# Mutating a nanobody against a bacterial KTSC domain-containing protein

The target was a bacterial KTSC domain-containing protein, possibly just one domain of it. The binding site spanned several strands, neighbouring loops and a helical patch.

Target sequence: MNAAQQVCMTDSVGKALFSVHDGGVIRMLYGNGEDYFAVCHYLDESYAEIDGVRYAVREFARRMEQNKISYTPA

Starting nanobody: EVQLVESGGGLVQPGGSLTLSCAASGSIFSIYVMAWYRQAPGKKRELVAGIATGGTTVYMDSVKGRFTISRDNAKNSVYLQMNSLRAEDTAVYYCAARLRGRLDGQYWGQGTLVTVSS

Folding the sequences together gives this model.
Amino acid sequence: MNAAQQVCMTDSVGKALFSVHDGGVIRMLYGNGEDYFAVCHYLDESYAEIDGVRYAVREFARRMEQNKISYTPA
Amino acid sequence: EVQLVESGGGLVQPGGSLTLSCAASGSIFSIYVMAWYRQAPGKKRELVAGIATGGTTVYMDSVKGRFTISRDNAKNSVYLQMNSLRAEDTAVYYCAARLRGRLDGQYWGQGTLVTVSS
Repeated sequence: MNAAQQVCMTDSVGKALFSVHDGGVIRMLYGNGEDYFAVCHYLDESYAEIDGVRYAVREFARRMEQNKISYTPA
Repeated sequence: EVQLVESGGGLVQPGGSLTLSCAASGSIFSIYVMAWYRQAPGKKRELVAGIATGGTTVYMDSVKGRFTISRDNAKNSVYLQMNSLRAEDTAVYYCAARLRGRLDGQYWGQGTLVTVSS
């Protein structure tokens, strides 16, 4: 496993939650109990490609919070 | 809209193998994240394996090393090779498809039953 660059996942205000390696997977728990998975790619210390979409990591967190979706390491 | 049809389920002895197939139609298959879920009686449906549009795979720990997910975009199909089957793998297996970046749910197949009898 290559841990040289990691996507540092935060909440919407920037509090660190966990990290995943480049190409690593998170789970997204939608409100009906279904688990989705998403692939994360490192872009830089503040940005990542998550589920095929480029985000500022705080922006991803805000979107998940607005939709009441939890996210955890796979 | 995507329509999904699973096949390949059946009765198998412990230690045996099965290959599940899922044929997709109705939309551009290559832009979908594909996954297999399973649901055993009395249990909630759980993710078994997934394969992203770029080919990255994910497996639940209990199946890692025994199951392999793959996709064939030319045939609009996703497969689950199941080896070293155990009784606890008995479940209805479901194929699911989700457009990457979407939060509004997944498309599901009807399910195919896998029974591993000792």

Residues are numbered sequentially along each chain, without an antibody numbering scheme. The target's strands presented V25, R27, Y36, F37 and V39, its loops Y30, E34, D35, D51 and I69, and its helical patch R63, M64 and N67.

All structures and effects here came from computational prediction, and none was measured. Each candidate was made from the best design so far, called the parent sequence, and compared with it.

## G101R

Binder G101, in CDR3, hydrogen bonded through its backbone to target D51 and R63. The binder bearing G101R was predicted to stick to the target far worse than the parent sequence. It could not be placed reliably on the target. The close backbone approach to D51 may have depended on glycine's small size or flexibility.

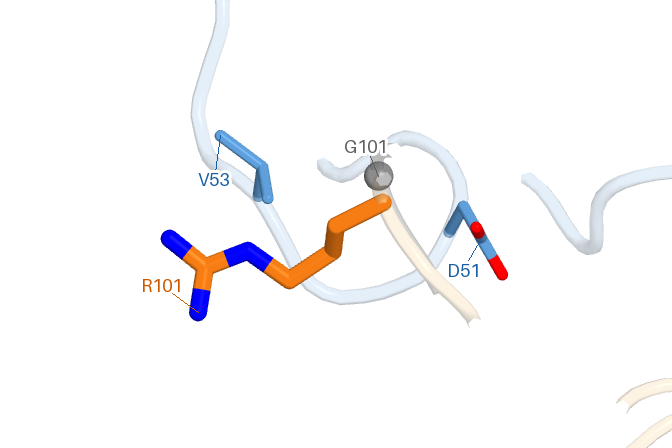
G101R near target D51 and V53, with the old side chain in gray, the new one in orange and target residues in blue. Here and below, any dashes link polar atoms that lie close in one sampled model; the text counts only contacts that most of the models share.

## G50D

Binder G50, in CDR2, only grazed target F37. The G50D variant lost much of its predicted affinity, and no trustworthy complex emerged. Aspartate probably brought unwelcome volume and polarity into a tight space beside the aromatic ring.

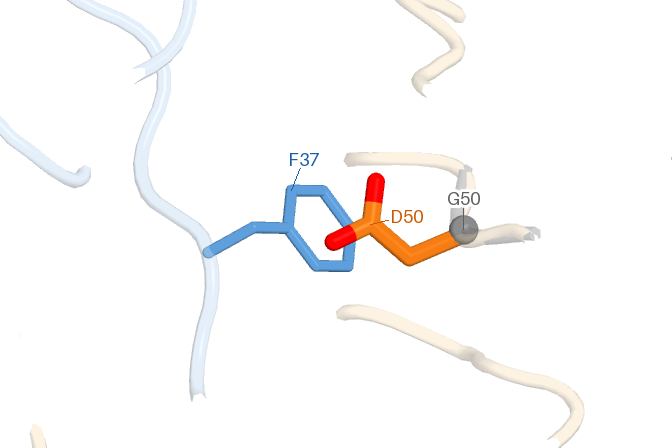
G50D beside target F37, with the variant laid onto the parent's pose.

## R100T

The binder was changed by R100T, replacing a CDR3 arginine that rested against target D51. What followed for predicted binding was enhancement, and the mutation was carried forward. Threonine still touched D51. The arginine had made no salt bridge there, so a shorter, less flexible side chain may have supplied the same contact at lower cost.

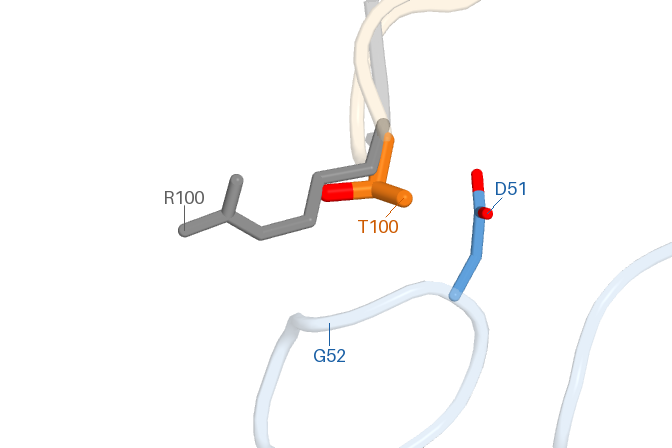
R100T beside target D51 and G52.

## V58M

Binder V58, in CDR2, lay against target V25 and F37. With V58M, the binder was modelled to stick better than the parent sequence, and this mutation joined R100T.

Methionine kept both contacts and also reached target R27. In the binder's framework, M60 met R27 and R45 gained a salt bridge to target E34, while L47 left F37. The longer hydrophobic chain likely covered the strand surface more fully.

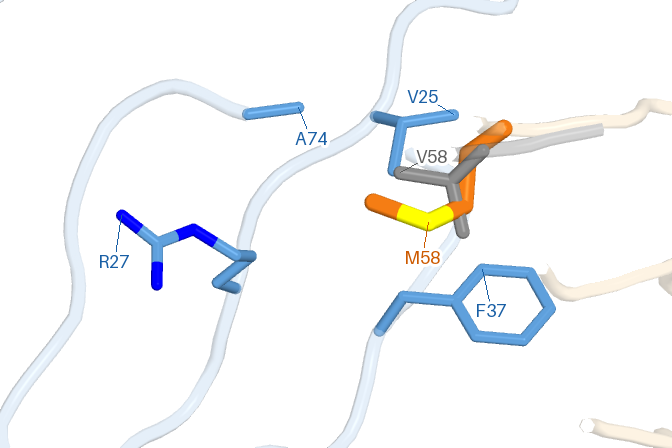
V58M among target V25, R27, F37 and A74.

## L103G

Binder L103, in CDR3, nestled against target R63, M64, N67 and I69, and its backbone hydrogen bonded to Y30. The L103G variant lost predicted affinity.

Glycine merely brushed target Y30 and Y36. Binder R45 lost its salt bridge, and binder G101 and G105 lost hydrogen bonds to target R63 and Y36, respectively. Leucine seemed to anchor the loop on the helical patch.

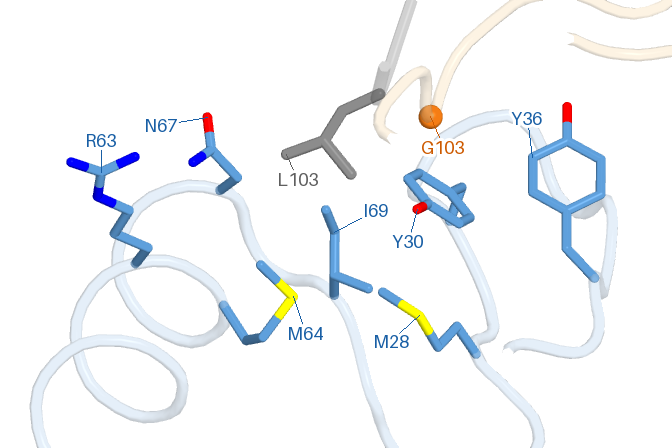
L103G with target Y30, Y36, R63, M64, N67 and I69.

## G50W

G50W put the largest side chain where the binder's glycine had skimmed target F37. The result was a severe impairment of computed binding.

Tryptophan reached target V39, and binder L47 regained F37. However, binder V33 lost F37, T56 lost V39 and R45 lost its salt bridge. The ring apparently made room by displacing useful neighbours.

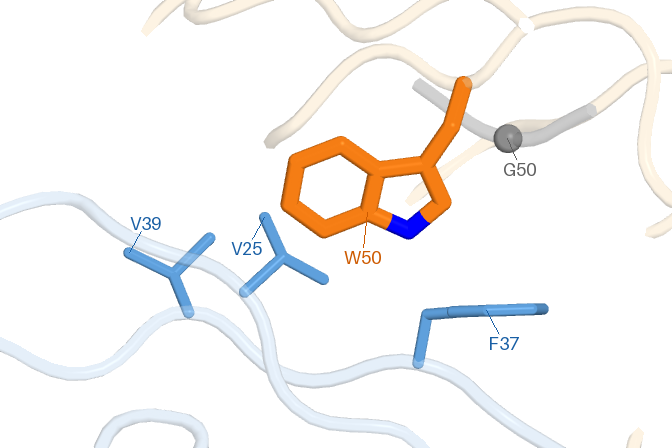
G50W near target V25, F37 and V39.

## G105F

Binder G105, in CDR3, made a backbone hydrogen bond to target Y36. The candidate bearing G105F was expected to stick worse than the parent sequence.

Phenylalanine leaned on Y36 in place of that bond, and binder L47 also met the ring. Binder R98 and Q106 lost their packing against Y36, and L103 lost target M64. The new aromatic contact may not have repaid the packing it disturbed.

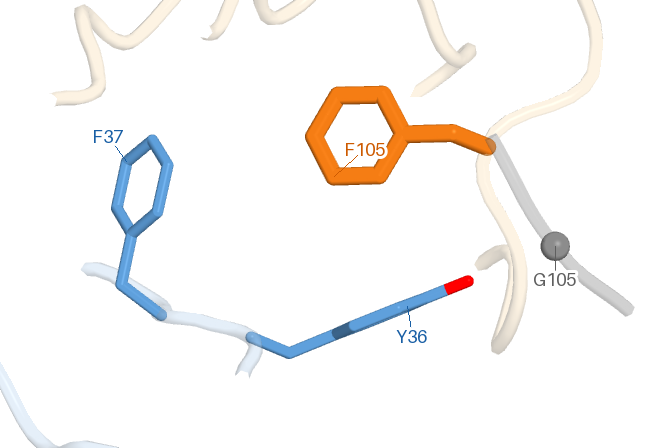
G105F beside target Y36 and F37.

## A35Y

Binder A35, in CDR1, made only glancing contact with target F37. The A35Y variant suffered a large loss of predicted affinity.

Tyrosine hydrogen bonded to target D51 and the F37 backbone. Meanwhile, the binder lost the R45 salt bridge and the bonds from G101 to target R63 and from G105 to target Y36. Accommodating the large ring probably shifted the surrounding interface.

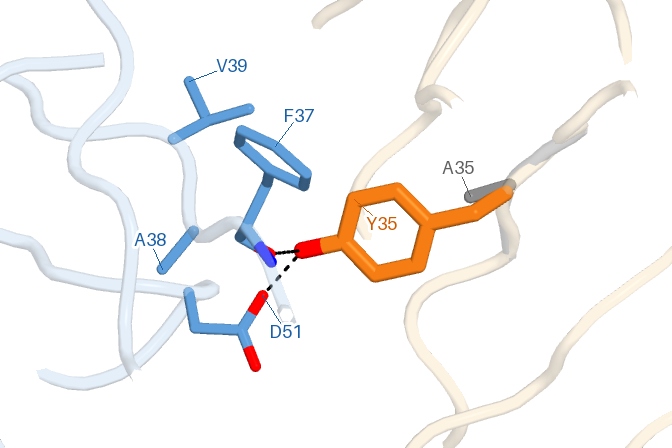
A35Y near target F37, A38, V39 and D51, with the parent binder laid onto the new pose.

## R98D

R98D changed a binder CDR3 arginine that lay against target Y36, hydrogen bonded to the F37 backbone and formed a salt bridge with D51. Predicted binding was greatly impaired, and no dependable arrangement of the pair was found. Aspartate was presumably too short to span these partners, and its charge could have repelled D51.

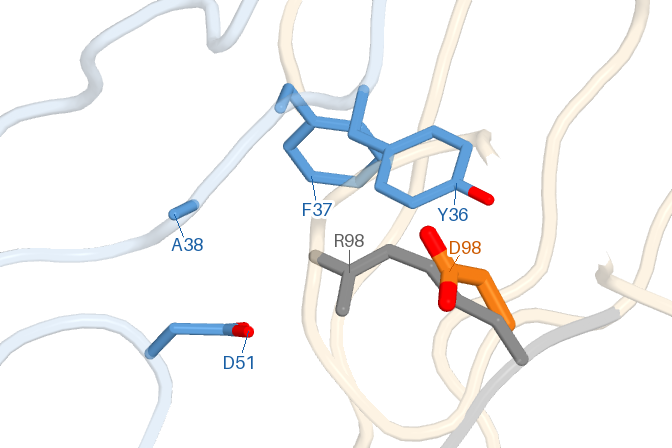
R98D near target Y36, F37, A38 and D51, with the variant laid onto the parent's pose.

## T56M

Binder T56, in CDR2, sat against target V39. The binder carrying T56M was predicted to stick far worse than the parent sequence.

Methionine kept V39 and added target G23, while binder G105 lost its hydrogen bond to target Y36. These modest changes did not explain so large a drop.

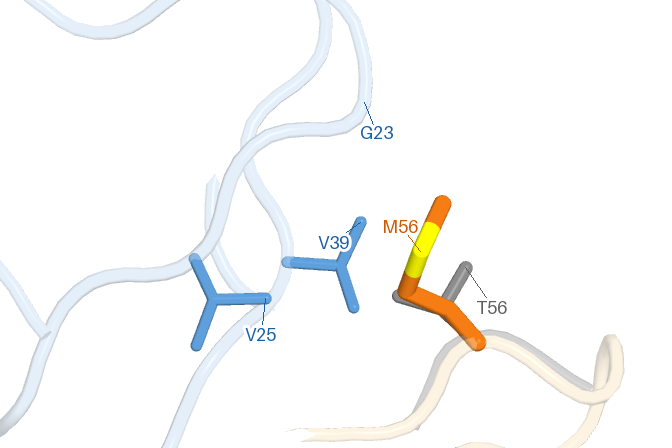
T56M near target G23, V25 and V39.

## R98F

R98F substituted an aromatic ring for the binder arginine that linked target Y36, F37 and D51. This variant lost a great deal of modelled affinity, and its position on the target was uncertain. Phenylalanine offered bulk without charge or side-chain hydrogen bonding, which suggested that arginine's polar end mattered.

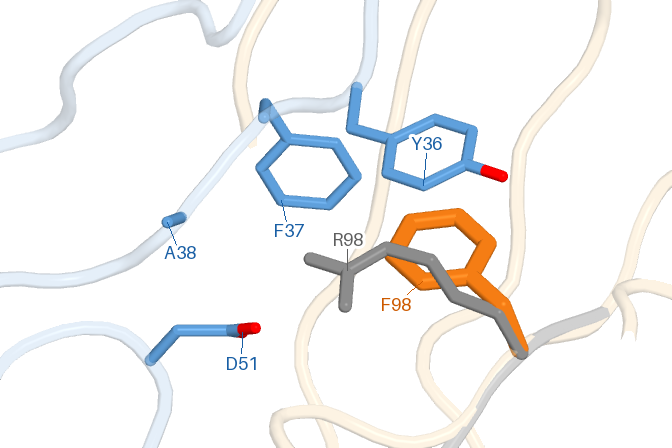
R98F near target Y36, F37, A38 and D51, with the variant superimposed on the parent's pose.

## G50N

The binder was changed by G50N, adding a neutral amide at its faint contact with target F37. A major impairment of predicted binding followed, with no reliable complex to inspect. Since asparagine fared like aspartate, lack of room seemed a likelier cause than charge alone.

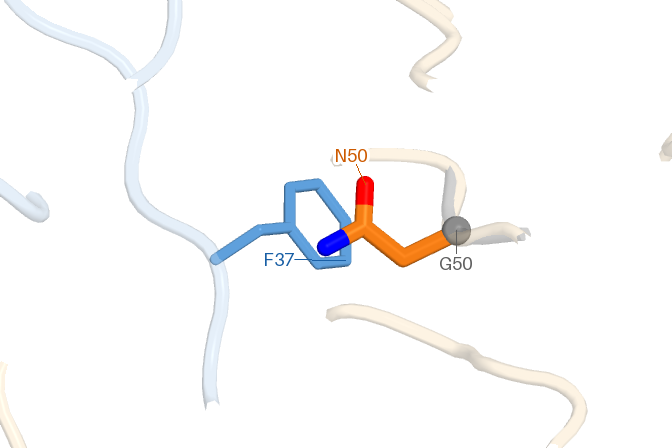
G50N beside target F37, with the variant superimposed on the parent's pose.

## G105S

G105S added a small polar side chain where the binder's backbone bonded to target Y36. This candidate was computed to hold the target less well than the parent sequence.

Serine made no lasting target contact, and binder L103 lost target N67. A change in loop shape may have loosened the neighbouring anchor.

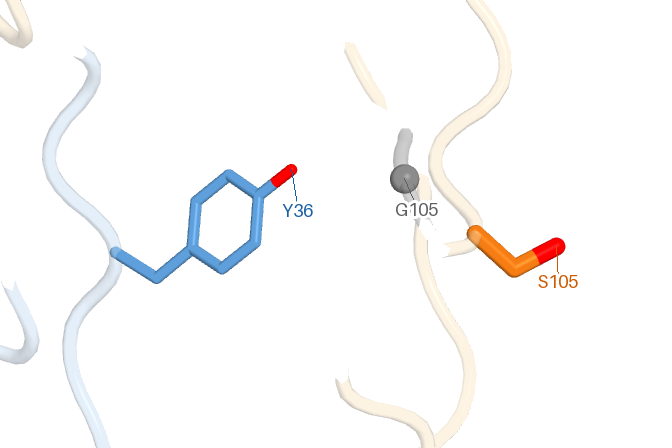
G105S beside target Y36.

## G101E

G101E introduced an acid where the binder's backbone bonded to target D51 and R63. The variant lost predicted affinity.

Glutamate touched target V53 and kept backbone hydrogen bonds to D51 and R63, but the backbone-to-backbone bond with D51 disappeared. With both charges now disfavored, the position appeared to depend on glycine's geometry.

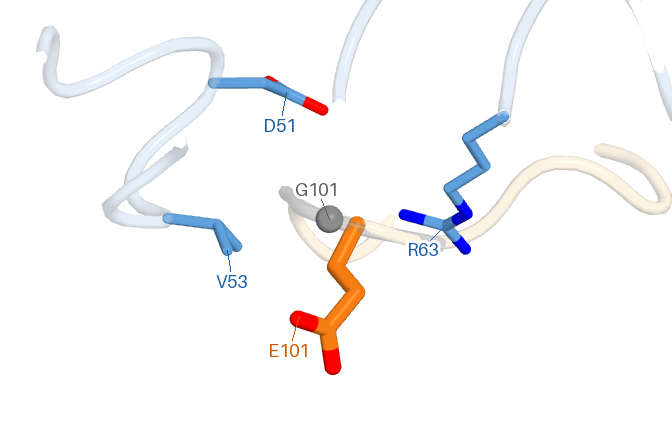
G101E among target D51, V53 and R63.

## G105M

G105M placed a flexible hydrophobic chain on the binder glycine that bonded to target Y36. There was essentially no net effect on predicted binding, and the parent sequence was retained.

Methionine found no stable partner. Binder L47 gained Y36, while Q106 lost it and L103 lost target M64. The glycine's hydrogen bond thus seemed dispensable, although the contacts did not clearly explain why methionine fared better than serine or phenylalanine.

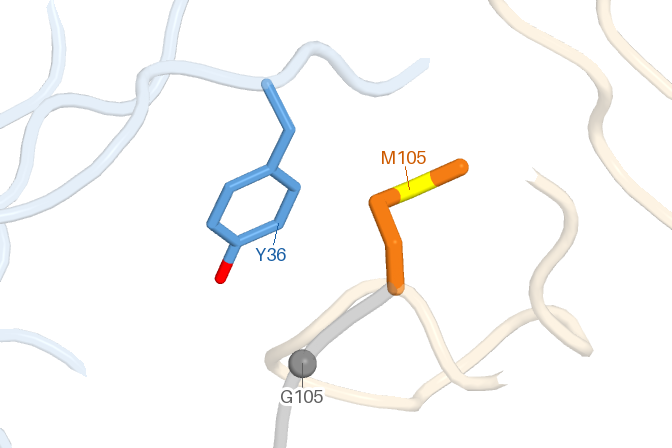
G105M beside target Y36.

## D104F

Binder D104, in CDR3, had no persistent contact with the target. The binder bearing D104F was predicted to stick better than the parent sequence, and the mutation was kept alongside R100T and V58M.

Phenylalanine settled against target Y30 and N67. Binder V33 gained target Y36, binder Y37 gained target E34, and binder R45 bonded to the target's G33 backbone. In exchange, binder R98 gave up its F37 hydrogen bond and D51 salt bridge, and G105 its bond to Y36. Turning an idle charge into aromatic packing probably outweighed those losses.

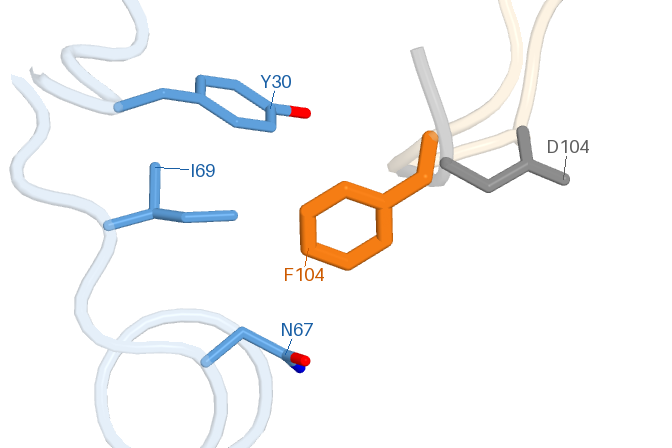
D104F near target Y30, N67 and I69.

## G50Q

In the new parent sequence, binder G50 still only grazed target F37. The G50Q variant lost computed affinity.

Glutamine contacted target Y36 and F37 and hydrogen bonded to the F37 backbone. Binder L47 gained F37 but lost target D35, V33 lost F37, and R98 lost a bond to the target's E34 backbone. Again, a side chain here seemed to make contacts at its neighbours' expense.

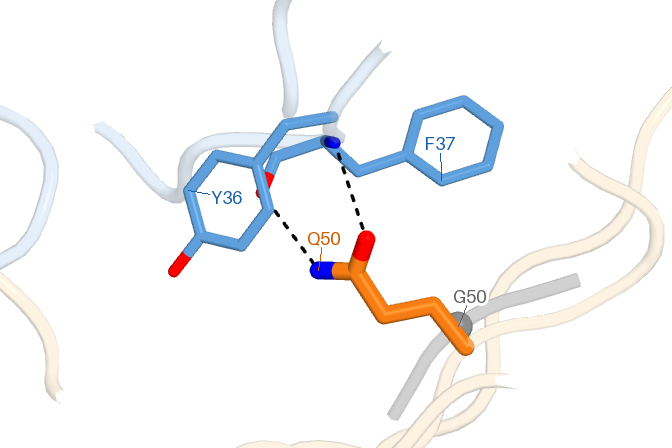
G50Q beside target Y36 and F37.

## L103P

L103P replaced the binder leucine that now rested on target R63, M64 and N67 and bonded through its backbone to Y30. What followed was a large impairment of predicted binding.

Proline touched only target I69. Binder R98 recovered its F37 and D51 bonds and M58 regained target R27, but the V33, Y37 and R45 contacts gained with D104F vanished. Proline's short reach, rigid backbone and missing amide hydrogen likely undid the anchor.

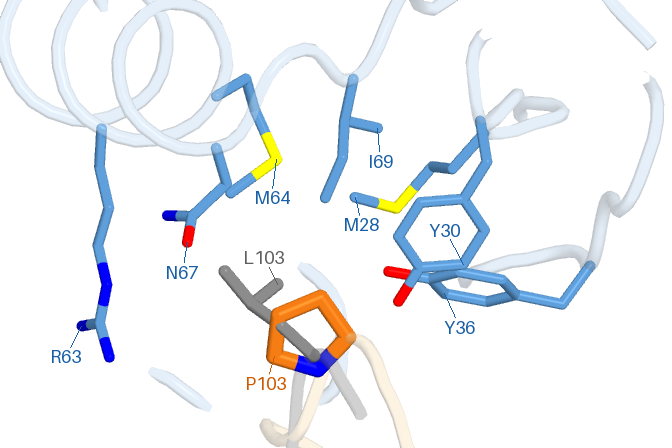
L103P with target Y30, Y36, R63, M64, N67 and I69.

## The resulting design and what the target wanted

The best design combined V58M, R100T and D104F. It was predicted to bind far better than the starting nanobody, with a confidently modelled interface.

Final sequence: EVQLVESGGGLVQPGGSLTLSCAASGSIFSIYVMAWYRQAPGKKRELVAGIATGGTTMYMDSVKGRFTISRDNAKNSVYLQMNSLRAEDTAVYYCAARLTGRLFGQYWGQGTLVTVSS

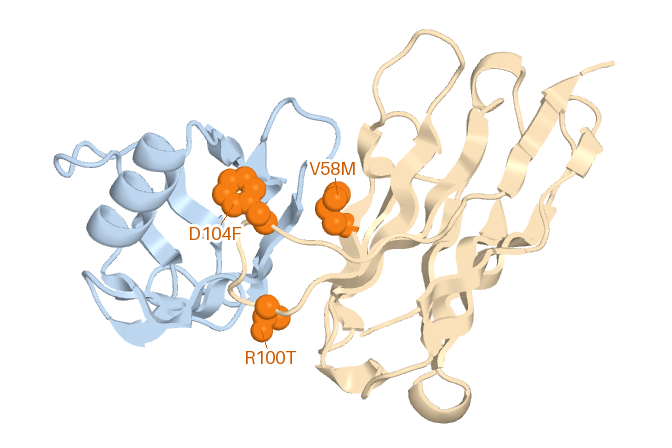
The whole final complex, with the target in pale blue, the binder in pale orange and the side chains changed by V58M, R100T and D104F as orange spheres.

The predictions favored hydrophobic coverage of two target patches. On the strands, binder M58 covered V25 and F37, flanked by binder V33 and T56. Around the helical patch, binder L103 covered R63, M64 and N67, while aromatic F104 met Y30 and N67. Binder framework residues Y37, R45 and W108 gathered around target E34.

Near target D51, the predictions preferred a compact threonine at binder position 100 and glycine at 101. They also favored arginine at 98, which finally engaged target Y30, Y36 and the E34 backbone. Its long reach and hydrogen bonding may therefore have mattered more than its original salt bridge.

The binder changes they disfavored were every side chain tried at G50 and G101, tyrosine at A35, methionine at T56, and the replacements of R98 and L103. Binder G105 tolerated methionine but gained from nothing tried. Overall, the predictions favored keeping positions 35 and 50 small beside target F37 and adding hydrophobic bulk at 58 and 104, where there appeared to be room for it.